Substitutions in a minibinder against an Actinomycetota NUDIX hydrolase

Target NUDIX hydrolase: MVAVAGVDGRRGGWVVATVDITSSPRLESLEYVAPLRPALAADLAIIAIDMPIGLSDDAPRTCDMAARKLLQPHGSRVFPAPPRAALAHANDYAAACEAALSVSGKSLSKQTWNLLGAIAEVDALADDPRLVECHPEMAFALMNGHPLDEKKKTPAGRDVRLELLRRWLPDLADPAYGDDGLDALACAWSAARIVTGEAMTLPHGEVPRDAVGRPMRICA

Starting minibinder, 85 residues: MSKKDRRFELEVRLLKANPELDKEFFDFFKEQAEKSGGKSEAARFDPDDGSVTVVVNQKAAEVIVDFVIERAKDHPLIAKVRQLN

Backbone model:
């Protein structure tokens, strides 16, 4: 049996989609968990997660810039990962901004700062070689053939994403957890493509590594 | 089938035993089952695995998910939501 997982963040925890891909793909579960580690079952082949893995000391990650370029005109759907120095300051926005500014010359957005806790949780787990960074909007763009114009928080945006996922999982019900459930499923689709060797990796060519040796890449 | 007719099974399990919180989940799920109307199923507690389970309509399921997520901040848990129809 070959099973994969897709993971997306949700209010202090995570939505985890588990899909059996041994033959025709079949959704096994869609769960909310807090914390993440108990959901990383030993028999999962790949766990694709919508969270940065590998953090630069100073410069923006090239995978983030490549993903923004791929998703034009909707590049703003990619929020560049913070520098590693910011992780210590998840509870103090001003301190996080000061740390980022001192190492990279750029402050942090509130949106990136709000993710520092989740990023730190994944950073603590990132020695697991099955964890691979993905981006749901990149996955949907690949399913569709180009980036979707419909925003995921609108009814039309949810409908088109659900229809794309139903090409992979024909019996897929309207998922729990709203757009976070759709995003977790898109990550699971990316995990399946990694298993079969079909995934796109950004940046193209050589993949930079962070100071602890982790590749900084986004796969779908 | 309309969204009003959809039935959802919710199951919550704490990763660390907490009988008081289990009772709080049970009581809240029971309340939501009563509000969900005649197509709900009663809240259940499974003493073997510590899970609390209920079947409710979509509106009640959304309320239960919010209730559970608020407690996940301080109490590690797993929650499953499954559409039945």
């Amino acid at each position: 049996m070959v099973a994969v997982a897709g993971v997306d963040g949700r209010r202090g925890g995570w939505v985890v989609a588990t899909v059996d891909i041994t033959s025709s793909p079949r959704l096994e579960s869609l769960e909310y968990v807090a914390p993440l580690r108990p959901a990383l079952a030993a028999d999962l082949a790949i766990i694709a997660i919508d969270m940065p893995i590998g953090l630069s000391d100073d410069a923006p990650r090239t995978c983030d810039m490549a993903a923004r370029k791929l998703l034009q005109p909707h590049g703003s759907r990619v929020f560049p990962a913070p520098p590693r120095a910011a992780l210590a300051h998840a509870n103090d926005y001003a301190a996080a901004c000061e740390a980022a500014l001192s190492v990279s010359g750029k402050s942090l957005s509130k949106q990136t700062w709000n993710l520092l806790g989740a990023i730190a949780e994944v950073d603590a787990l990132a020695d697991d070689p099955r964890l691979v960074e993905c981006h749901p909007e990149m996955a949907f763009a690949l399913m569709n053939g180009h980036p979707l114009d419909e925003k995921k928080k609108t009814p039309a945006g949810r409908d088109v994403r659900l229809e794309l996922l139903r090409r992979w999982l024909p019996d897929l019900a309207d998922p729990a957890y709203g757009d976070d459930g759709l995003d977790a499923l898109a990550c699971a689709w990316s995990a399946a493509r990694i298993v079969t060797g079909e995934a796109m990796t950004l940046p193209h060519g050589e993949v930079p590594r962070d100071a602890v040796g982790r590749p900084m890449r986004i796969c779908a | 089938m309309s969204k009003k007719d959809r039935r959802f099974e919710l199951e919550v399990r704490l990763l660390k035993a907490n009988p008081e919180l289990d009772k709080e989940f049970f009581d809240f799920f029971k309340e939501q089952a009563e509000k969900s109307g005649g197509k709900s199923e009663a809240a259940r507690f499974d003493p073997d695995d510590g899970s609390v389970t209920v079947v409710v309509n979509q509106k009640a399921a959304e309320v239960i998910v919010d209730f559970v997520i608020e407690r996940a901040k301080d109490h590690p848990l797993i929650a499953k939501v499954r559409q039945l129809n």

The site comprised a target strand, Glu28 to Ala34, nearby Pro35 and Pro38, and two loops, Arg10 to Gly12 and Asp171 to Tyr177. In the starting design, the binder's fourth strand paired with the target strand, while its second helix lay against target Arg10, Arg11, Tyr32 and Tyr177. Nothing was measured experimentally: both the structures and the effects of substitutions were computed. Each variant was built from and compared with the best design so far, called the parent sequence.

1. Changing binder alanine 79 to tyrosine gave a poorer predicted binder. Ala79, in the fourth strand, had shared a backbone hydrogen bond with target Tyr32, and the variant could not be placed reliably on the target. The large ring may have lacked room where the strands met.

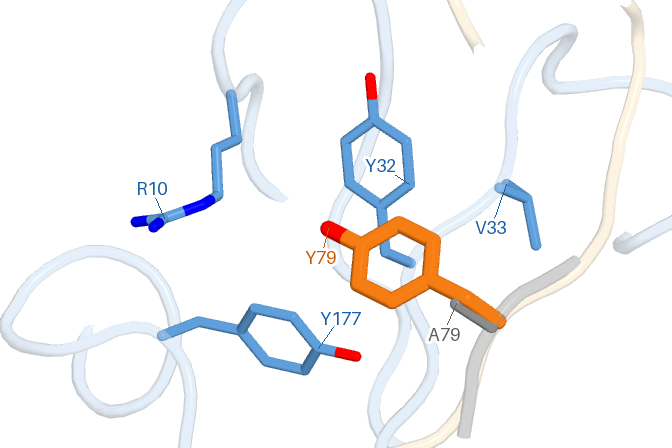
Binder alanine 79 (gray) to tyrosine (orange), overlaid on the parent pose, with target Arg10, Tyr32, Val33 and Tyr177 in blue. The close-ups each come from a single predicted structure, whose polar contacts are dashed; the text counts only contacts that most of the models share.

2. With alanine 72 changed to glycine, predicted binding improved, and this variant became the parent sequence. Ala72, in the binder's second helix, had rested on target Tyr32, whereas glycine only grazed target Ala34 and Pro35. The binder shifted, bringing its Glu62 against target Tyr177 and its Val65 against target Arg10, though its Leu77 lost a backbone hydrogen bond to target Ala34. Removing the methyl group may have let the helix settle differently.

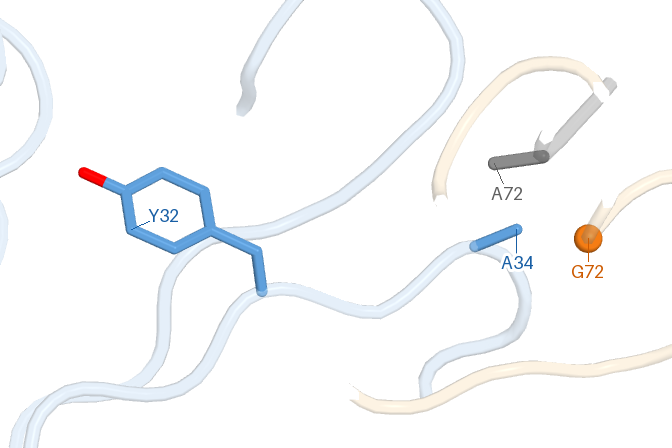
Binder alanine 72 to glycine, beside target Tyr32 and Ala34.

3. The substitution of glutamine 83 to lysine weakened predicted binding. Gln83, in the binder's fourth strand, had leaned on target Asp174. Lysine hardly reached that residue despite their opposite charges, and binder Arg6 also lost its packing there.

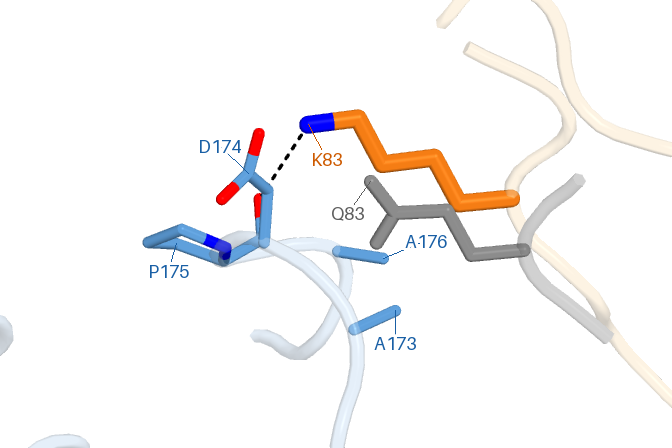
Binder glutamine 83 to lysine, near target Ala173 to Ala176.

4. Three substitutions, isoleucine 69 to glutamine, glycine 72 to leucine and glutamine 83 to lysine, together made predicted affinity fall sharply. Binder Ile69 had sat against target Arg10, Gly12 and Gly13, Gly72 near target Ala34 and Pro35, and Gln83 against target Asp174. No dependable arrangement of the complex emerged. Leucine may have crowded the spot where glycine had helped, but the loss could not be assigned to one change.

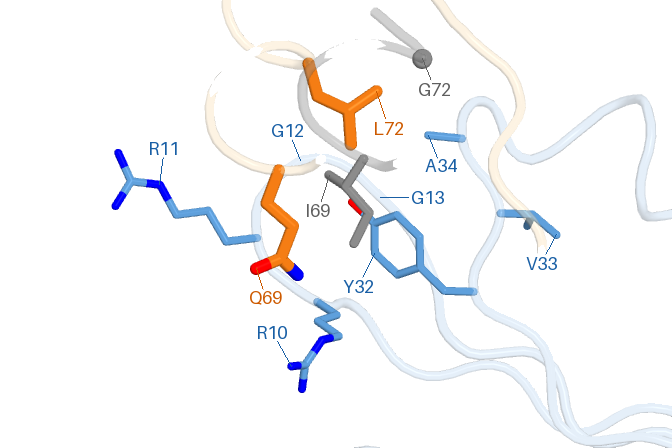
Binder isoleucine 69 to glutamine and glycine 72 to leucine, with target Arg10 to Gly13 and Tyr32 to Ala34.

5. Changing arginine 6 to tyrosine produced a better predicted binder and was carried forward. In this binder loop, arginine had formed a salt bridge with target Asp174. Tyrosine still packed there and made a hydrogen bond instead, while binder Asp66 gained a salt bridge to target Arg11. The stiffer ring may have offered the target loop a firmer surface while preserving a polar contact.

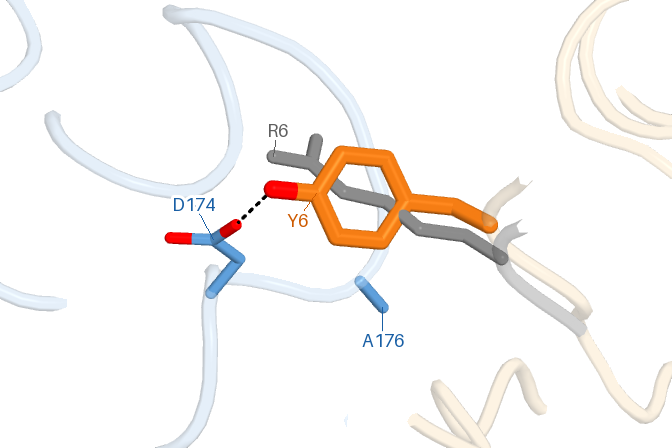
Binder arginine 6 to tyrosine, beside target Asp174 and Ala176.

6. Predicted binding was greatly reduced on changing leucine 77 to glutamate. Leu77, in the binder's fourth strand, had only brushed target Tyr32, Val33 and Ala34, yet the variant had no well-defined position on the target. Those light contacts did not explain so large a loss; a charge in hydrophobic surroundings may have disturbed the strand.

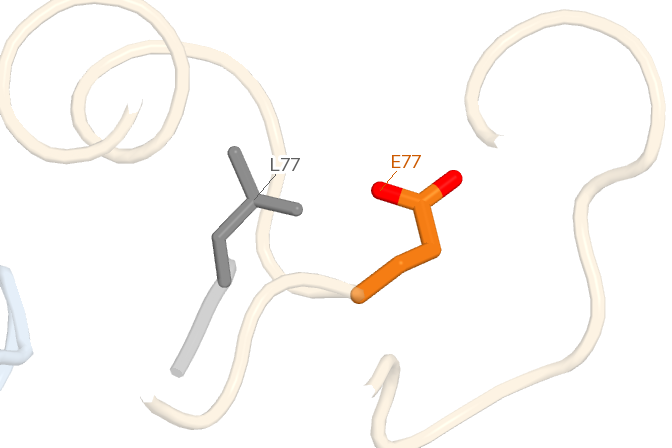
Binder leucine 77 to glutamate, overlaid on the parent pose.

7. Shortening isoleucine 78 to alanine left predicted binding essentially unchanged, and the parent sequence was retained. Binder Ile78 had packed against target Glu31 and Val33, which alanine scarcely met. New contacts elsewhere, including a salt bridge from binder Arg13 to target Glu31, may have compensated.

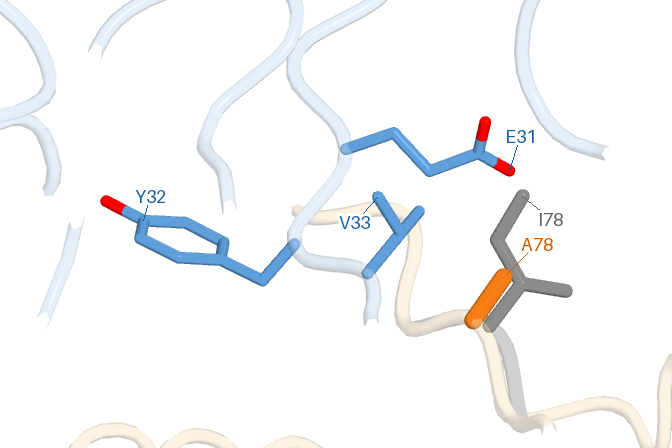
Binder isoleucine 78 to alanine, alongside target Glu31, Tyr32 and Val33.

8. The glutamine 58 to asparagine variant was expected to be a weaker binder. Gln58, in the binder's second helix, had no persistent target contact, and the shorter amide only skimmed target Ala176. The contacts did not account for the decline.

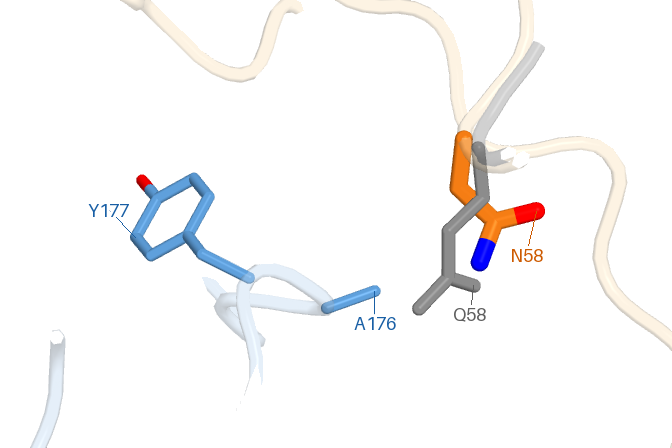
Binder glutamine 58 to asparagine, near target Ala176 and Tyr177.

9. Enlarging phenylalanine 8 to tryptophan made no appreciable difference to predicted binding, so phenylalanine stayed. Phe8, in the binder's first strand, had rested on target Ala176. Tryptophan kept that contact and also reached target Tyr177, suggesting that a larger ring fitted but added little.

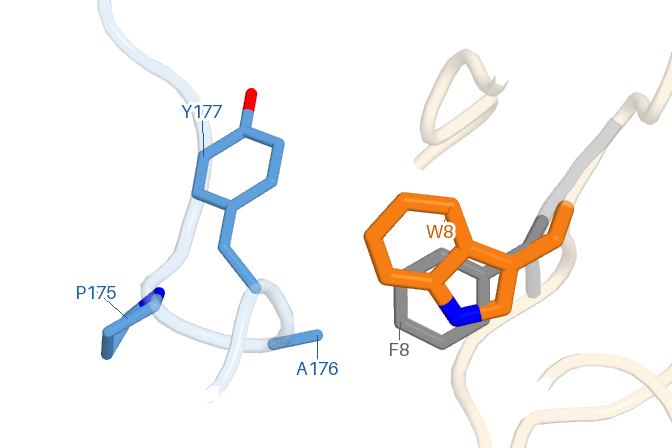
Binder phenylalanine 8 to tryptophan, with target Pro175, Ala176 and Tyr177.

10. On changing alanine 61 to valine, predicted affinity rose, giving a new parent sequence. Ala61, in the binder's second helix, had made marginal contact with target Tyr177; valine packed against target Ala176. The binder moved, setting its Tyr6 and Phe8 on target Ala173 and pairing its Lys4 with target Asp171, while its Asp66 lost the salt bridge to target Arg11. The added nonpolar bulk probably favored this seating on the Asp171 to Tyr177 loop of the target.

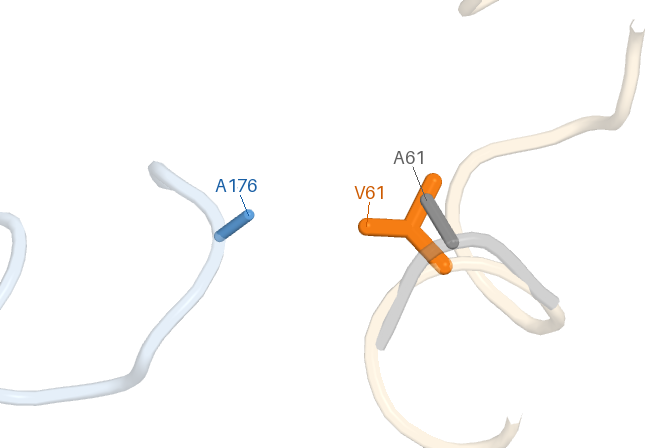
Binder alanine 61 to valine near target Ala176, with the previous binder overlaid on the new pose.

11. Trimming valine 81 to alanine reduced predicted binding. This residue of the binder's fourth strand kept its backbone hydrogen bond to target Leu30 but no longer packed against target Ala176 and Tyr177. A methyl group was apparently too short to supply side-chain contact here.

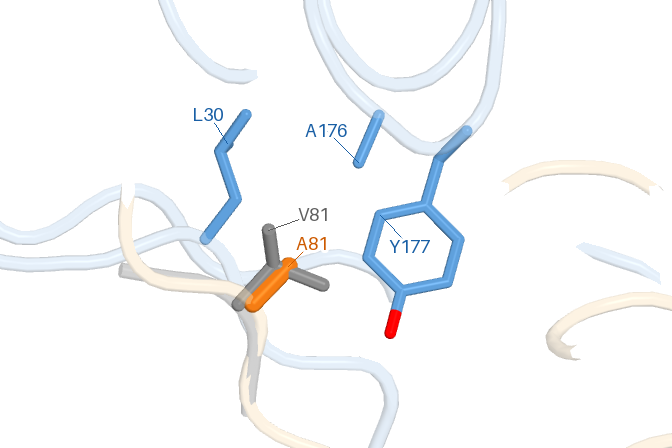
Binder valine 81 to alanine, with target Leu30, Ala176 and Tyr177.

12. The phenylalanine 8 to glutamine variant was a much poorer predicted binder. The binder's ring had been lying on target Ala173, which glutamine hardly touched. Since tryptophan had been tolerated, the position seemed to need a large nonpolar side chain, perhaps also to support the binder's own fold.

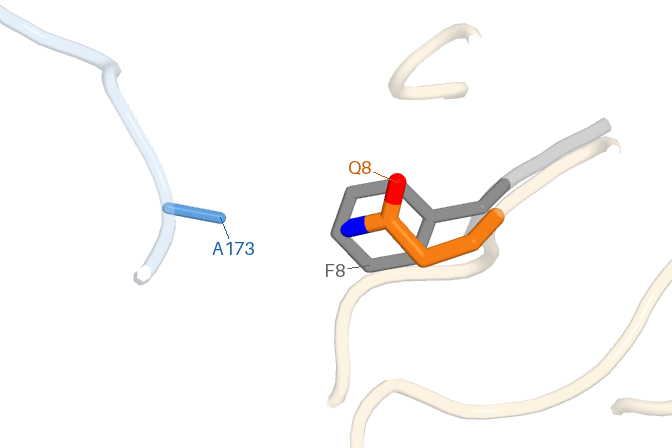
Binder phenylalanine 8 to glutamine, beside target Ala173.

13. With tyrosine 6 changed to arginine, lysine 30 to glutamate and glutamate 31 to aspartate, predicted binding was far weaker. Binder residue 6 moved from target Ala173 to Asp174, and in the shifted complex binder Phe8 also left target Ala173. Positions 30 and 31, in the binder's first helix, had no lasting target contact before or after. Arginine was a plausible cause given variant 5, although the helix substitutions could have contributed.

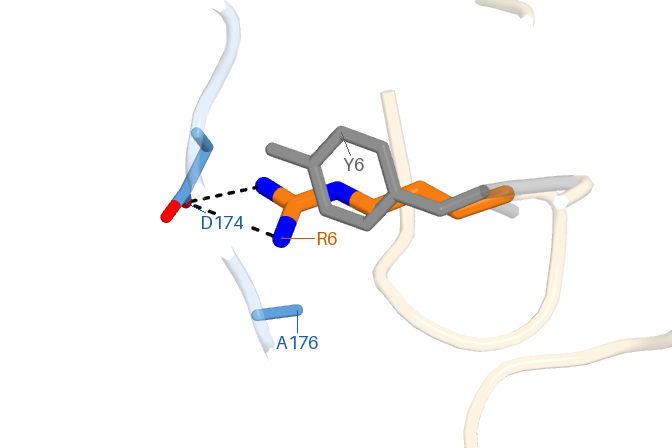
Binder tyrosine 6 to arginine near target Asp174 and Ala176, with the previous binder overlaid on the new pose.

14. Predicted affinity fell steeply with the change of isoleucine 69 to phenylalanine. From the binder's second helix, Ile69 had fitted among target Arg10, Tyr32 and Tyr177; phenylalanine lay against target Gly12 instead. The binder shifted, and its Tyr6 and Phe8 lost target Ala173. The ring was probably too bulky for the space.

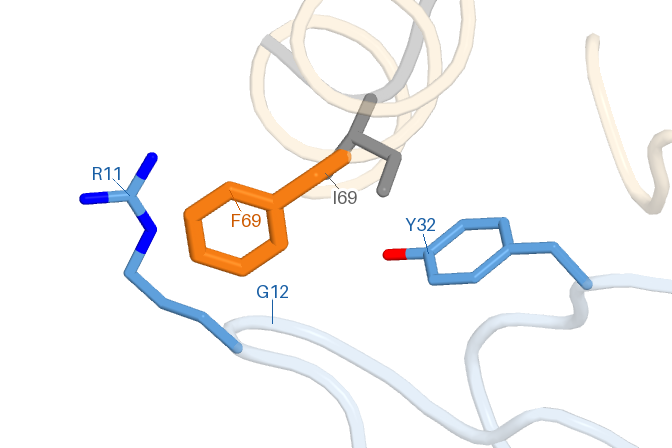
Binder isoleucine 69 to phenylalanine near target Arg11, Gly12 and Tyr32, with the previous binder overlaid on the new pose.

15. A variant combining glutamate 62 to lysine, isoleucine 69 to threonine and valine 81 to glutamate was expected to be a stronger binder, and all three were kept. Binder Lys62 packed against target Ala176, which glutamate had only grazed. Binder Thr69 gave up target Tyr177 but touched target Arg10, Arg11 and Tyr32, adding a hydrogen bond to Arg10; threonine is branched like isoleucine, but smaller and with a hydroxyl. Binder Glu81 retained the backbone bond to target Leu30 and packed there in place of target Ala176 and Tyr177. The individual contributions remained unresolved.

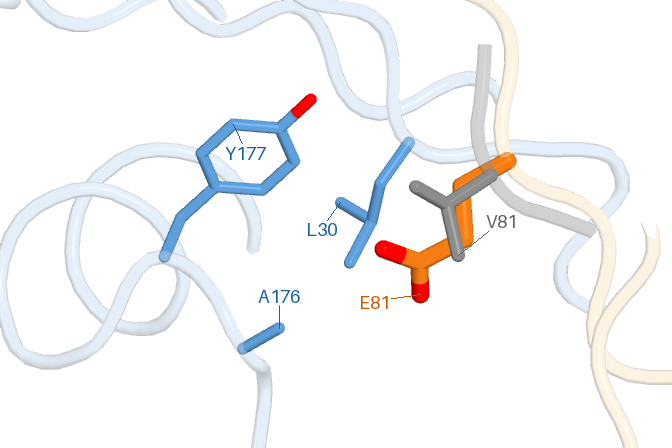
Binder valine 81 to glutamate, with target Leu30, Ala176 and Tyr177.

16. Changing alanine 79 to aspartate greatly reduced predicted binding. Binder Ala79 had still been hydrogen-bonded to the backbone of target Tyr32, and the variant yielded no trustworthy placement. Together with the tyrosine result, this suggested that the strand junction tolerated neither bulk nor negative charge.

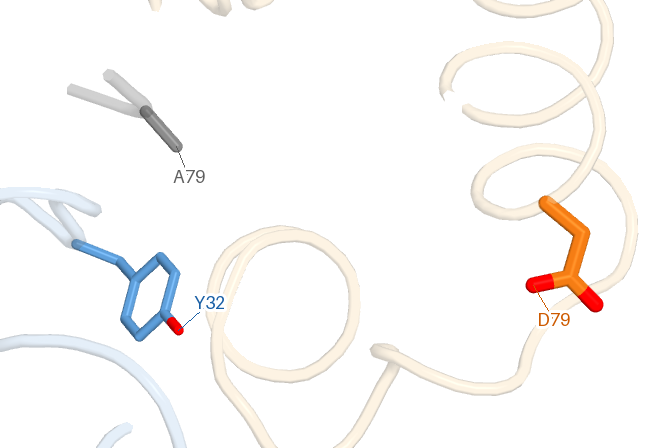
Binder alanine 79 to aspartate, overlaid on the parent pose, beside target Tyr32.

The best design overall was variant 15: MSKKDYRFELEVRLLKANPELDKEFFDFFKEQAEKSGGKSEAARFDPDDGSVTVVVNQKAVKVIVDFVTERGKDHPLIAKERQLN

It carried Tyr6, Val61, Lys62, Thr69, Gly72 and Glu81, and was a far better predicted binder than the starting design, with a confidently modelled interface.

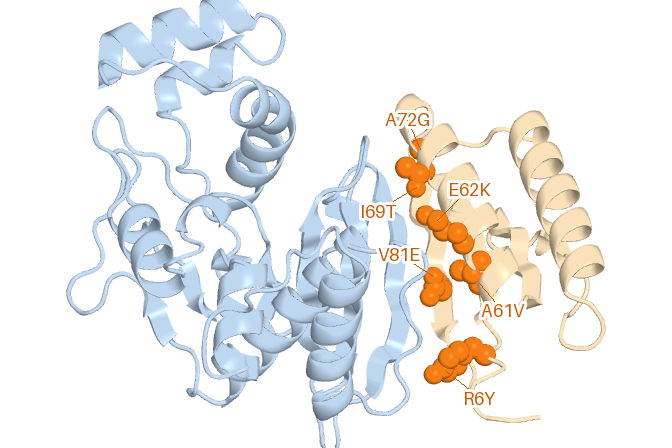
The final complex, with the target pale blue, the binder pale orange and side chains that differ from the start as orange spheres.

The predictions favored a binder strand paired with the target strand, through backbone bonds from binder Leu77, Ala79 and Glu81 to target Ala34, Tyr32 and Leu30. Along that binder strand they preferred nonpolar leucine at 77, small alanine at 79, more reach than alanine at 81 and glutamine over lysine at 83, while 78 tolerated trimming. Against the target's Asp171 to Tyr177 loop, they favored aromatic binder residues at 6 and 8, valine at 61 and glutamine at 58. Further along the binder's second helix, they favored glycine at 72 and a compact branched residue at 69, facing target Arg10 and Tyr32. The binder substitutions to avoid were negative charge at 77 or 79, a large ring at 69 or 79, and loss of the ring at 8.